# Antibody Fv variants against a Bacillales SMI1/KNR4 family protein

An aspartate in the last helix of the target, an SMI1/KNR4 family protein from Bacillales, met both chains of the starting antibody Fv. All structures and binding outcomes described here were computed, not measured.

Target: MIFEKISFYPGKITYEDFDIDINKPLDFEDDGLKEDMFKVQYPDNFILDIGWYSGVNKFNIYIIKDFDWDNPIKKTECDLVDLYSKTETYAVYIRDLLSN

Starting Fv: VH: QVQLQQSDAELVKPGASVKISCKASGYDFTEYLMHWVKQKPEQGLEWIGYIDPSNGQTKYNEKFKGKATLTADKSSSTAYMQLNSLTSEDSAVYFCKMGHPGYWGQGTTLTVSS VL: DIVMTQSQKFMSTSLGNRVSVTCKASQNINNNVAWFQQKPGQSPKTLIYSASNRLSGVPDRFTGSGSGTDFTLTINNVQSEDLAEYFCQQNGNLPRTFGGGTKLEIK

The two are predicted to dock like this:
């Protein structure tokens, strides 16, 4: 549970399929690294999405509005060491934005 | 260390405008909303609005539409609030506040006096 | 606008006591409440967010509770440095609104 201490409220986790252990190096054959790894659905059609892009060996974290994947509200690429902090930052941003 | 450093106190005449700055350091300025809050002596706190420094989008309390204008400069990690057509009712301490987790600037005292 | 009511404007207590500051919202705001401390001459400091989550660096004698419309900030083992005004804020609706504040005095 890599994101155990992150609150995604008011979003609901709708997809979670990966085997990453934050205390171990990435195992590209065994950790379930794929484009569809983690997704949180929010009110007002916001989505937080995390996937792995093997072409660049990076995680991609997106905030999407109204299913517009071509024009994300936020997008970043990161390595495992930054994955937790970047995810938390994006969850905080969405929560603050939706506090209306 | 997260720090929000606001510009110095202002003494201005009615009808003037003022621009208060809030310089952010110790975090990625574009990753969080920046909020502005008004505090009058002997009165409570009022939320003015926010700006998203990443794209310049703003949201205002209806009470402050036309009074306050929020901007941000990504290159200097600085948010600004301009207050227009000042009256004595605008005399207050104004705070910038990083969105959650809630770090506050030190406040800027505005005195509108004739 | 959502009205946040802090019915007690002043509270007085002694060192080591427990005090509870209350805040009532005019409509259901789930857990969308933050608590701030403002010491004389200083800017506000966030203590609690999302009704019960303590910000890093805030002493564990500060606890938040409640949901819906009724919220409480509890200060256990009150210390002299807890002399301050305490505000609640709702952030579930725009405009975001604050309670009127509760001044805590230490005898």
């Amino acid at each position: 549970m890599i994101f155990e201490k992150i609150s995604f409220y008011p979003g609901k986790i709708t997809y979670e399929d990966f085997d990453i252990d934050i205390n171990k190096p990435l195992d590209f054959e065994d950790d379930g690294l794929k484009e569809d790894m983690f997704k949180v659905q929010y009110p007002d059609n916001f989505i937080l999405d995390i996937g792995w892009y093997s072409g660049v060996n990076k995680f991609n974290i997106y905030i999407i509005k109204d299913f517009d994947w071509d024009n994300p509200i936020k997008k970043t690429e990161c390595d495992l060491v930054d994955l937790y902090s970047k995810t938390e930052t994006y969850a905080v941003y969405i929560r603050d934005l939706l506090s209306n | 260390q997260v720090q929000l450093q606001q510009s110095d106190a202002e003494l201005v005449k009615p009808g003037a405008s003022v621009k208060i700055s809030c310089k952010a350091s110790g975090y990625d300025f574009t990753e969080y909303l920046m909020h502005w809050v008004k505090q009058k002596p002997e009165q409570g706190l009022e939320w003015i609005g926010y700006i998203d420094p990443s794209n310049g989008q703003t949201k205002y309390n209806e009470k402050f539409k036309g009074k306050a204008t929020l901007t941000a400069d990504k290159s200097s990690s600085t948010a600004y609030m301009q207050l227009n057509s000042l009256t004595s009712e605008d005399s207050a301490v104004y705070f910038c506040k990083m969105g959650h987790p809630g770090y506050w600037g030190q406040g800027t005292t505005l005195t509108v006096s004739s | 606008d959502i009205v946040m009511t802090q019915s007690q404007k002043f509270m007085s207590t002694s060192l080591g006591n427990r005090v509870s500051v209350t805040c009532k919202a005019s409509q259901n705001i789930n857990n969308n409440v933050a608590w701030f401390q403002q010491k004389p001459g200083q800017s506000p400091k966030t203590l609690i967010y999302s009704a019960s989550n303590r910000l890093s660096g805030v002493p564990d004698r500060f606890t938040g509770s409640g949901s819906g419309t009724d919220f409480t900030l509890t200060i256990n083992n009150v210390q002299s440095e807890d002399l301050a005004e305490y505000f609640c804020q709702q952030n579930g609706n725009l405009p975001r609104t604050f309670g009127g504040g509760t001044k805590l005095e230490i005898k």

Heavy- and light-chain residues carry the prefixes H: and L:, target residues carry none, and numbering is sequential along each chain. The aspartate, D96, hydrogen-bonded to H:H35 and formed a salt bridge with L:R96. The starting Fv served as the first lead.

## 1. Candidate H:G99->R/L:L94->V

H:G99 in CDR-H3 grazed D96, and L:L94 in CDR-L3 rested against N100. The binder bearing these mutations was predicted to engage the target less tightly than the current lead and was set aside. No reliable pose emerged. Arginine could complement D96 in charge, but may not have fitted the space left by glycine.

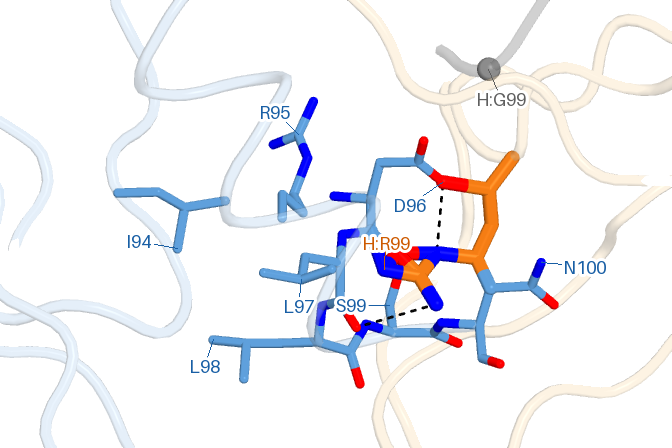
H:G99->R beside target residues I94 to N100, with the old side chain gray, the new one orange and the target's residues blue. Each close-up shows one of several predicted models, with close polar atoms joined by dashes; the text follows the consensus of the predictions, so the two can differ.

## 2. Candidate H:L33->E/L:G92->H

H:L33 in CDR-H1 packed against Y93 and D96, while L:G92 in CDR-L3 brushed S99 and N100. The pair was expected to weaken binding and was dropped. The complex could not be placed with confidence; glutamate plausibly sacrificed nonpolar packing and repelled D96.

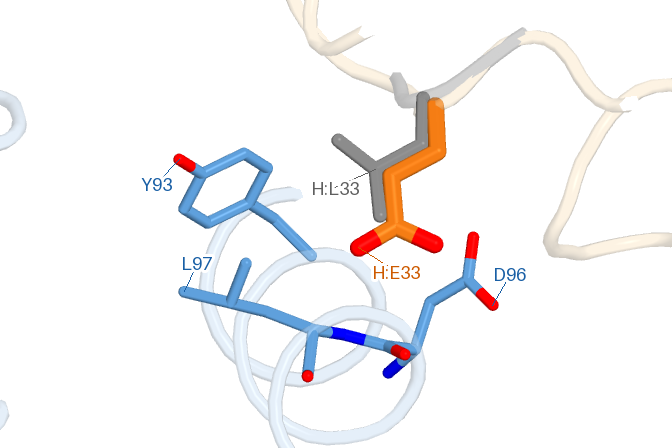
H:L33->E near Y93, D96 and L97, with the variant overlaid on the earlier pose.

## 3. Candidate L:N31->Y/L:N32->V

In CDR-L1, L:N31 had no persistent contact and L:N32 only skimmed Y9. Swapped into the current lead, the mutations impaired predicted binding and were not kept. The model gave no dependable pose, which such marginal contacts did not explain.

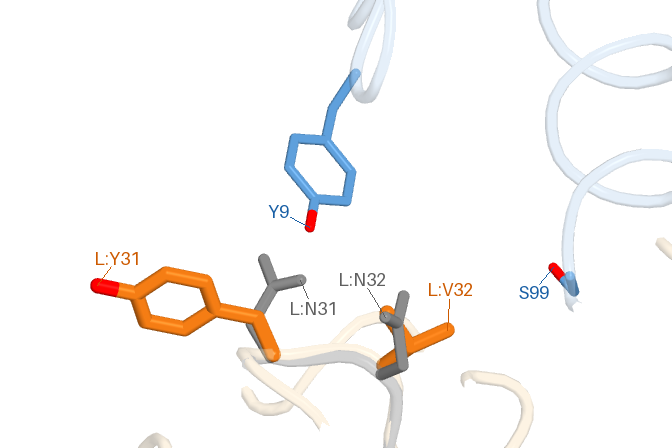
L:N31->Y/L:N32->V near Y9 and S99, superimposed on the earlier pose.

## 4. Candidate L:G92->I/L:R96->H

L:G92 lay lightly against S99 and N100, and L:R96 held D96 through its salt bridge and a hydrogen bond to the target backbone. For predicted binding, the pair was highly beneficial, and it became the current lead.

The pose shifted. L:I92 packed against Y9, L:H96 hydrogen-bonded to D96, and new hydrogen bonds joined H:E31 to Y90 and H:Y50 to the D96 backbone. L:N91 released S99, and L:L94 left N100. Nonpolar contact with the Y9 ring and the reseated heavy chain probably outweighed the lost salt bridge, although neither mutation was tested alone.

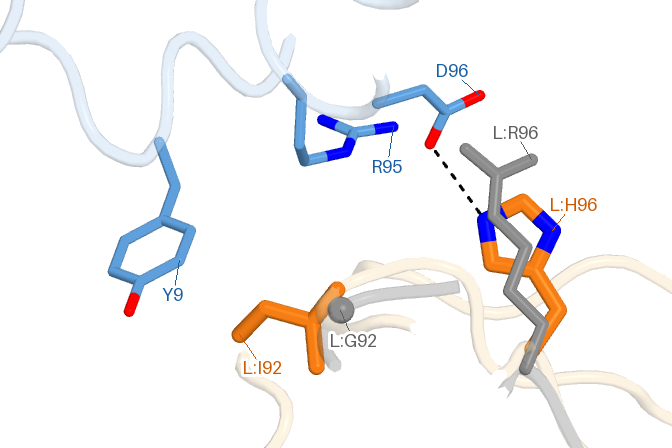
L:G92->I/L:R96->H with Y9, R95 and D96, the old binder laid onto the new pose.

## 5. Candidate L:N31->D/L:N53->Y

L:N31 grazed K5 and S7, and L:N53 in CDR-L2 lay at the fringe of K5, Y84 and E88. In the model, these mutations appeared to impair binding severely, and the lead stood. L:Y53 packed against K5 and L:D31 merely brushed it, while L:N32 lost a hydrogen bond to S7. The added bulk or charge may have displaced CDR-L1.

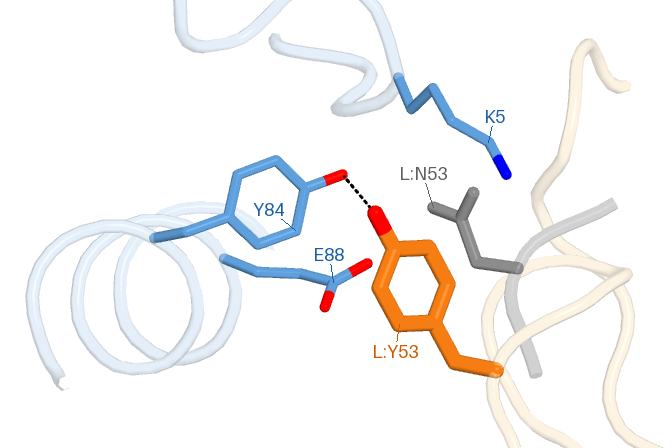
L:N53->Y beside K5, Y84 and E88.

## 6. Candidate H:L33->R/H:S54->A

H:L33 still sat against Y93 and D96, and H:S54 in CDR-H2 lightly touched K74 and Y93. Predicted binding with this pair worsened sharply, so it was discarded. No credible pose was found. Since both charges had now fared poorly at H:33, leucine's size and nonpolar surface seemed more important than pairing with D96.

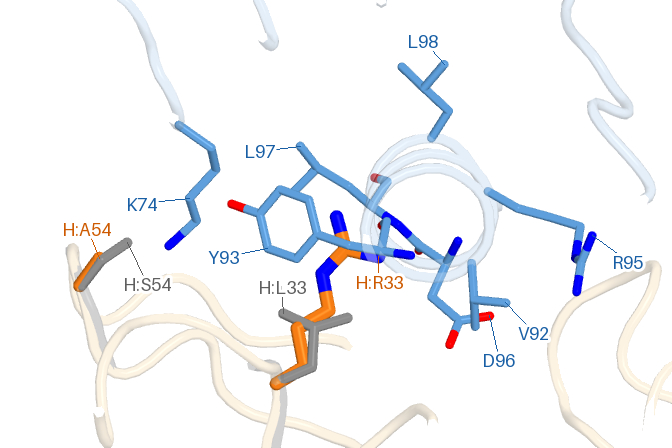
H:L33->R/H:S54->A near K74, Y93 and D96, overlaid on the earlier pose.

## 7. Candidate H:Y32->H/L:N30->R

H:Y32 in CDR-H1 packed against T89, whereas L:N30 in CDR-L1 made no lasting contact. The binder bearing both mutations was predicted to engage the target more tightly and became the current lead. H:H32 preserved the T89 contact and L:R30 reached Y9, though H:Y50 lost its bond to the D96 backbone. Arginine can lie along an aromatic ring, which may account for the gain.

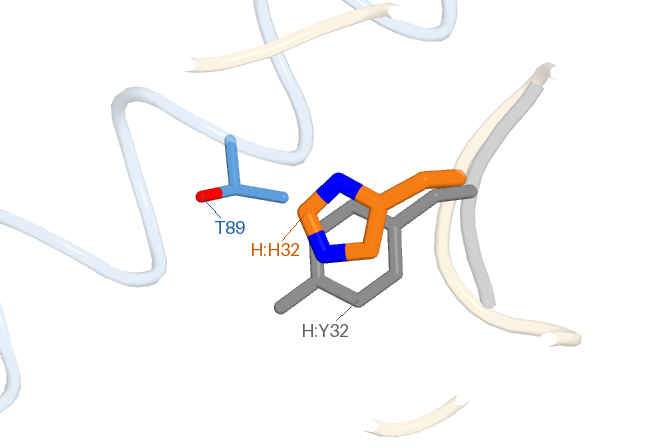
H:Y32->H against T89.

## 8. Candidate L:N31->Q/L:N91->I

L:N31 brushed S7, and L:N91 in CDR-L3 bonded to R95 through its own backbone. These mutations were expected to weaken binding and were not retained. L:Q31 made no stable contact, while L:I91 kept the backbone bond and added packing against R95. A branched hydrocarbon may have been a poor neighbour for that charged side chain.

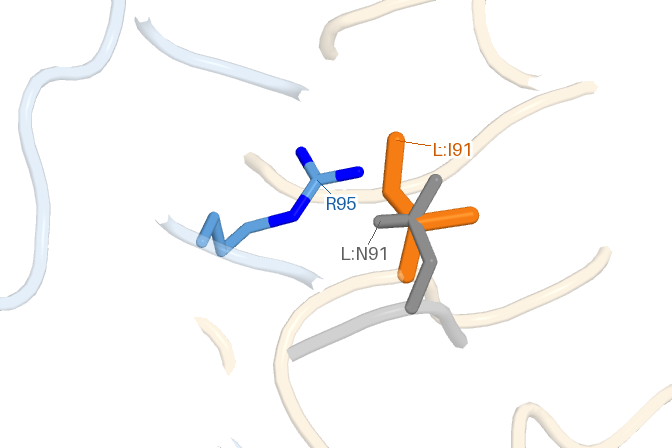
L:N91->I beside R95.

## 9. Candidate H:D52->E/H:S54->L

In CDR-H2, H:D52 packed against and hydrogen-bonded to Y93, and H:S54 now bonded to K74. Introduced into the current lead, the changes greatly impaired predicted binding and were rejected. H:E52 maintained the Y93 contacts and H:Y50 regained the D96 backbone, but H:L54 only grazed I73 and K74. Depriving the lysine of a hydroxyl partner was a likely cost.

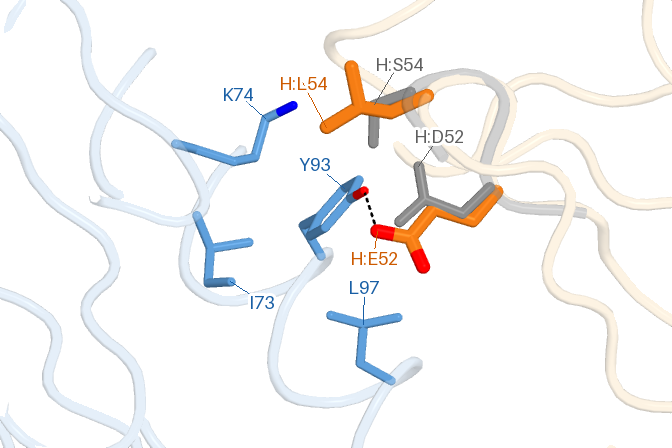
H:D52->E/H:S54->L with I73, K74, Y93 and L97.

## 10. Candidate H:H100->T/L:N91->E

H:H100 in CDR-H3 lay across E88, T89 and V92, and L:N91 had its backbone bond to R95. For computed binding, the pair was detrimental, leaving the lead unchanged. The smaller H:T100 no longer reached T89, and L:E91 kept the backbone bond without forming a salt bridge. L:N53 gained a bond to the K5 backbone, but L:N32 lost one to R95. Thinner coverage of the helix and an unpaired charge could both have contributed.

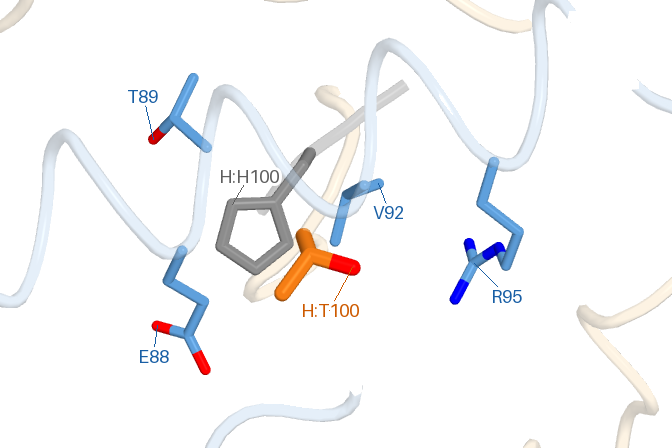
H:H100->T facing E88, T89, V92 and R95.

## 11. Candidate H:L33->Y/H:D52->T

Both original residues packed against Y93, with H:L33 also touching D96 and H:D52 hydrogen-bonding to the tyrosine. The mutations appeared to impair modelled binding substantially and were abandoned. The pose became uncertain, perhaps because tyrosine crowded the helix while threonine could not reproduce the carboxylate's bond.

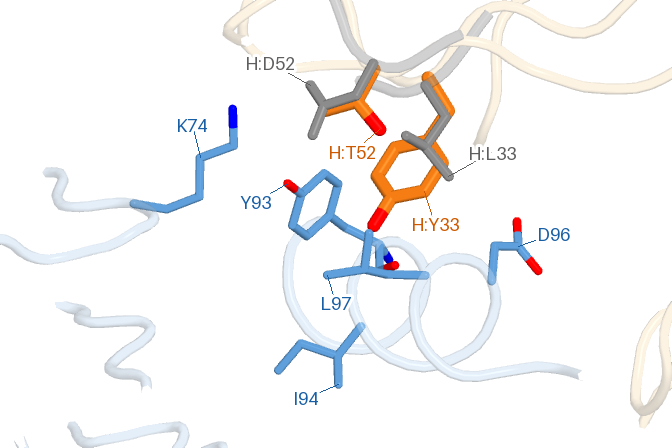
H:L33->Y/H:D52->T near K74, Y93 and D96, superimposed on the earlier pose.

## 12. Candidate H:E31->W/H:K59->S

H:E31 in CDR-H1 packed against and hydrogen-bonded to Y90, and H:K59 in CDR-H2 bonded to the backbone of L97 and S99. Predicted binding with these mutations worsened, and the lead was retained. H:W31 packed against K86 and Y90 without the hydrogen bond, and H:S59 bonded to N100 instead. H:Y50 gained contact with L97, while L:L94 lost a backbone bond to S99. The extra packing apparently did not repay the lost polar contacts.

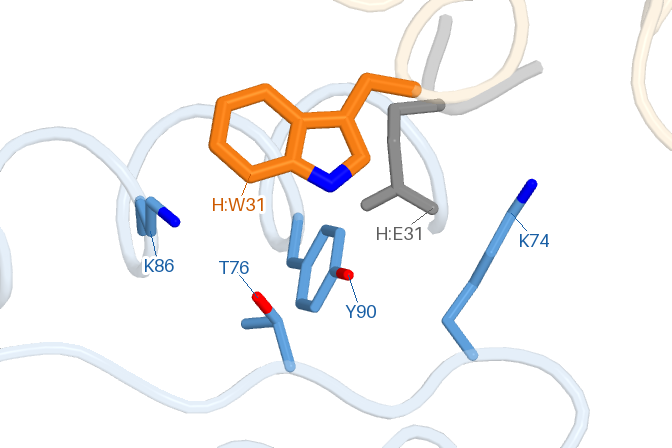
H:E31->W among K74, T76, K86 and Y90.

## 13. Candidate H:K59->S/L:H96->W

H:K59 held the backbone of L97 and S99, and L:H96 hydrogen-bonded to D96. The binder bearing this pair was predicted to engage the target about as tightly as the current lead, which stayed in place. L:W96 only skimmed D96, but L:L94 packed against it, and H:S59 and H:Y50 bonded to N100. These contacts may have offset the losses. The tolerance of H:S59 here suggested, without proving, that H:W31 had been the earlier liability.

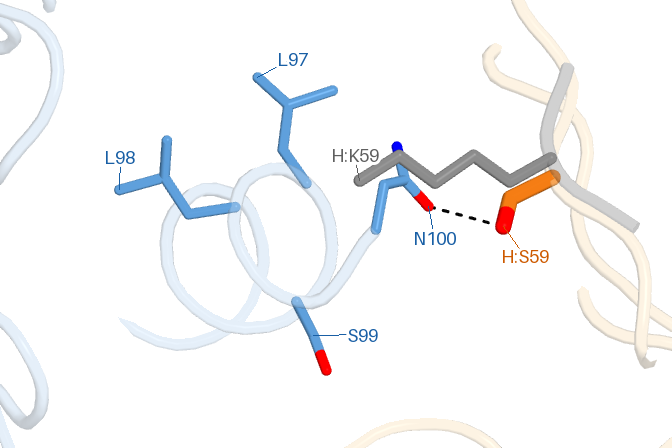
H:K59->S beside L97, L98, S99 and N100.

## 14. Candidate L:L55->Q/L:N91->Q

L:L55 in CDR-L2 had no regular target contact, and L:N91 bonded to R95 only through its backbone. The pair was expected to strengthen binding and became the current lead.

L:Q55 remained clear of the target, while L:Q91 added packing and a side-chain hydrogen bond to R95. H:Y50 and L:N53 gained bonds to the backbone of D96 and K5, respectively, whereas contacts from H:H100 to T89, L:L94 to S99 and L:H96 to D96 lapsed. Glutamine plausibly offered reach that asparagine lacked and polarity that isoleucine lacked. Why glutamate made no equivalent bond was unclear, and L:Q55 may have helped indirectly.

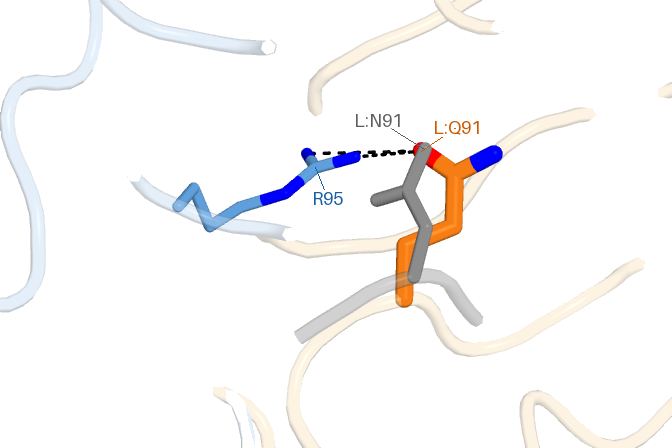
L:N91->Q against R95.

## 15. Candidate H:E31->H/L:N53->S

H:E31 packed against and bonded to Y90, and L:N53 bonded to the K5 backbone. Swapped into the current lead, the mutations markedly impaired predicted binding and were not adopted. No trustworthy pose remained. Losing the carboxylate at Y90, or the reach to K5, may have loosened the interface.

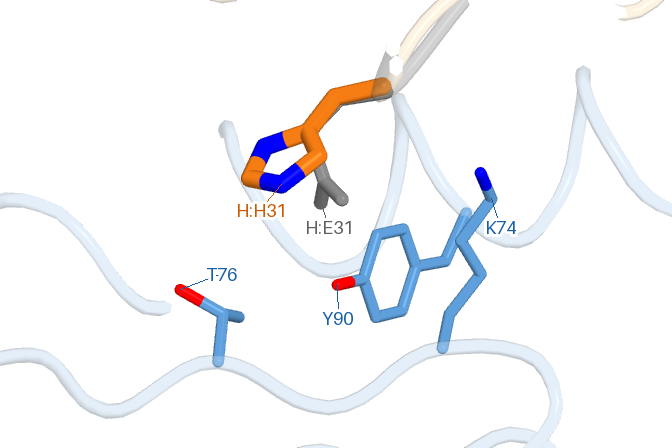
H:E31->H near K74, T76 and Y90, overlaid on the earlier pose.

## The final design and the target's preferences

Candidate 14 was the best overall, with a confidently modelled interface and far better predicted binding than the start. It carried H:Y32->H/L:N30->R/L:L55->Q/L:N91->Q/L:G92->I/L:R96->H.

Final Fv: VH: QVQLQQSDAELVKPGASVKISCKASGYDFTEHLMHWVKQKPEQGLEWIGYIDPSNGQTKYNEKFKGKATLTADKSSSTAYMQLNSLTSEDSAVYFCKMGHPGYWGQGTTLTVSS VL: DIVMTQSQKFMSTSLGNRVSVTCKASQNIRNNVAWFQQKPGQSPKTLIYSASNRQSGVPDRFTGSGSGTDFTLTINNVQSEDLAEYFCQQQINLPHTFGGGTKLEIK

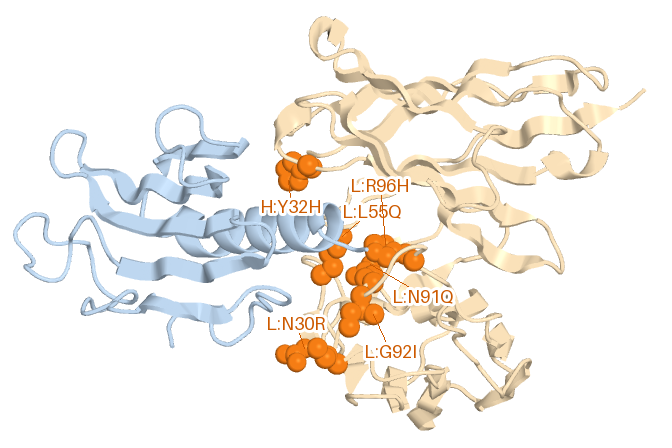
The final complex, with the target pale blue, the binder pale orange and side chains that differ from the start as orange spheres.

Because mutations came in pairs, individual preferences remained inferences. Along the helix, the predictions favored leucine at H:33 against Y93 and D96, carboxylates at H:31 and H:52 for Y90 and Y93, and histidine at H:100 over E88 and V92. D96 was held by the polar rings of H:H35 and H:Y50 and needed no salt bridge from L:96. Nearby, the preferred partners were a small hydroxyl at H:54 for K74, a long neutral amide at L:91 for R95, and isoleucine at L:92 with arginine at L:30 for Y9.

The predictions disfavored charge or aromatic bulk at H:33, arginine at H:99, nonpolar residues at H:54 and replacement of the asparagines at L:31 and L:53. Above all, they argued against trading polar partners of K74, Y90 and Y93 for extra bulk.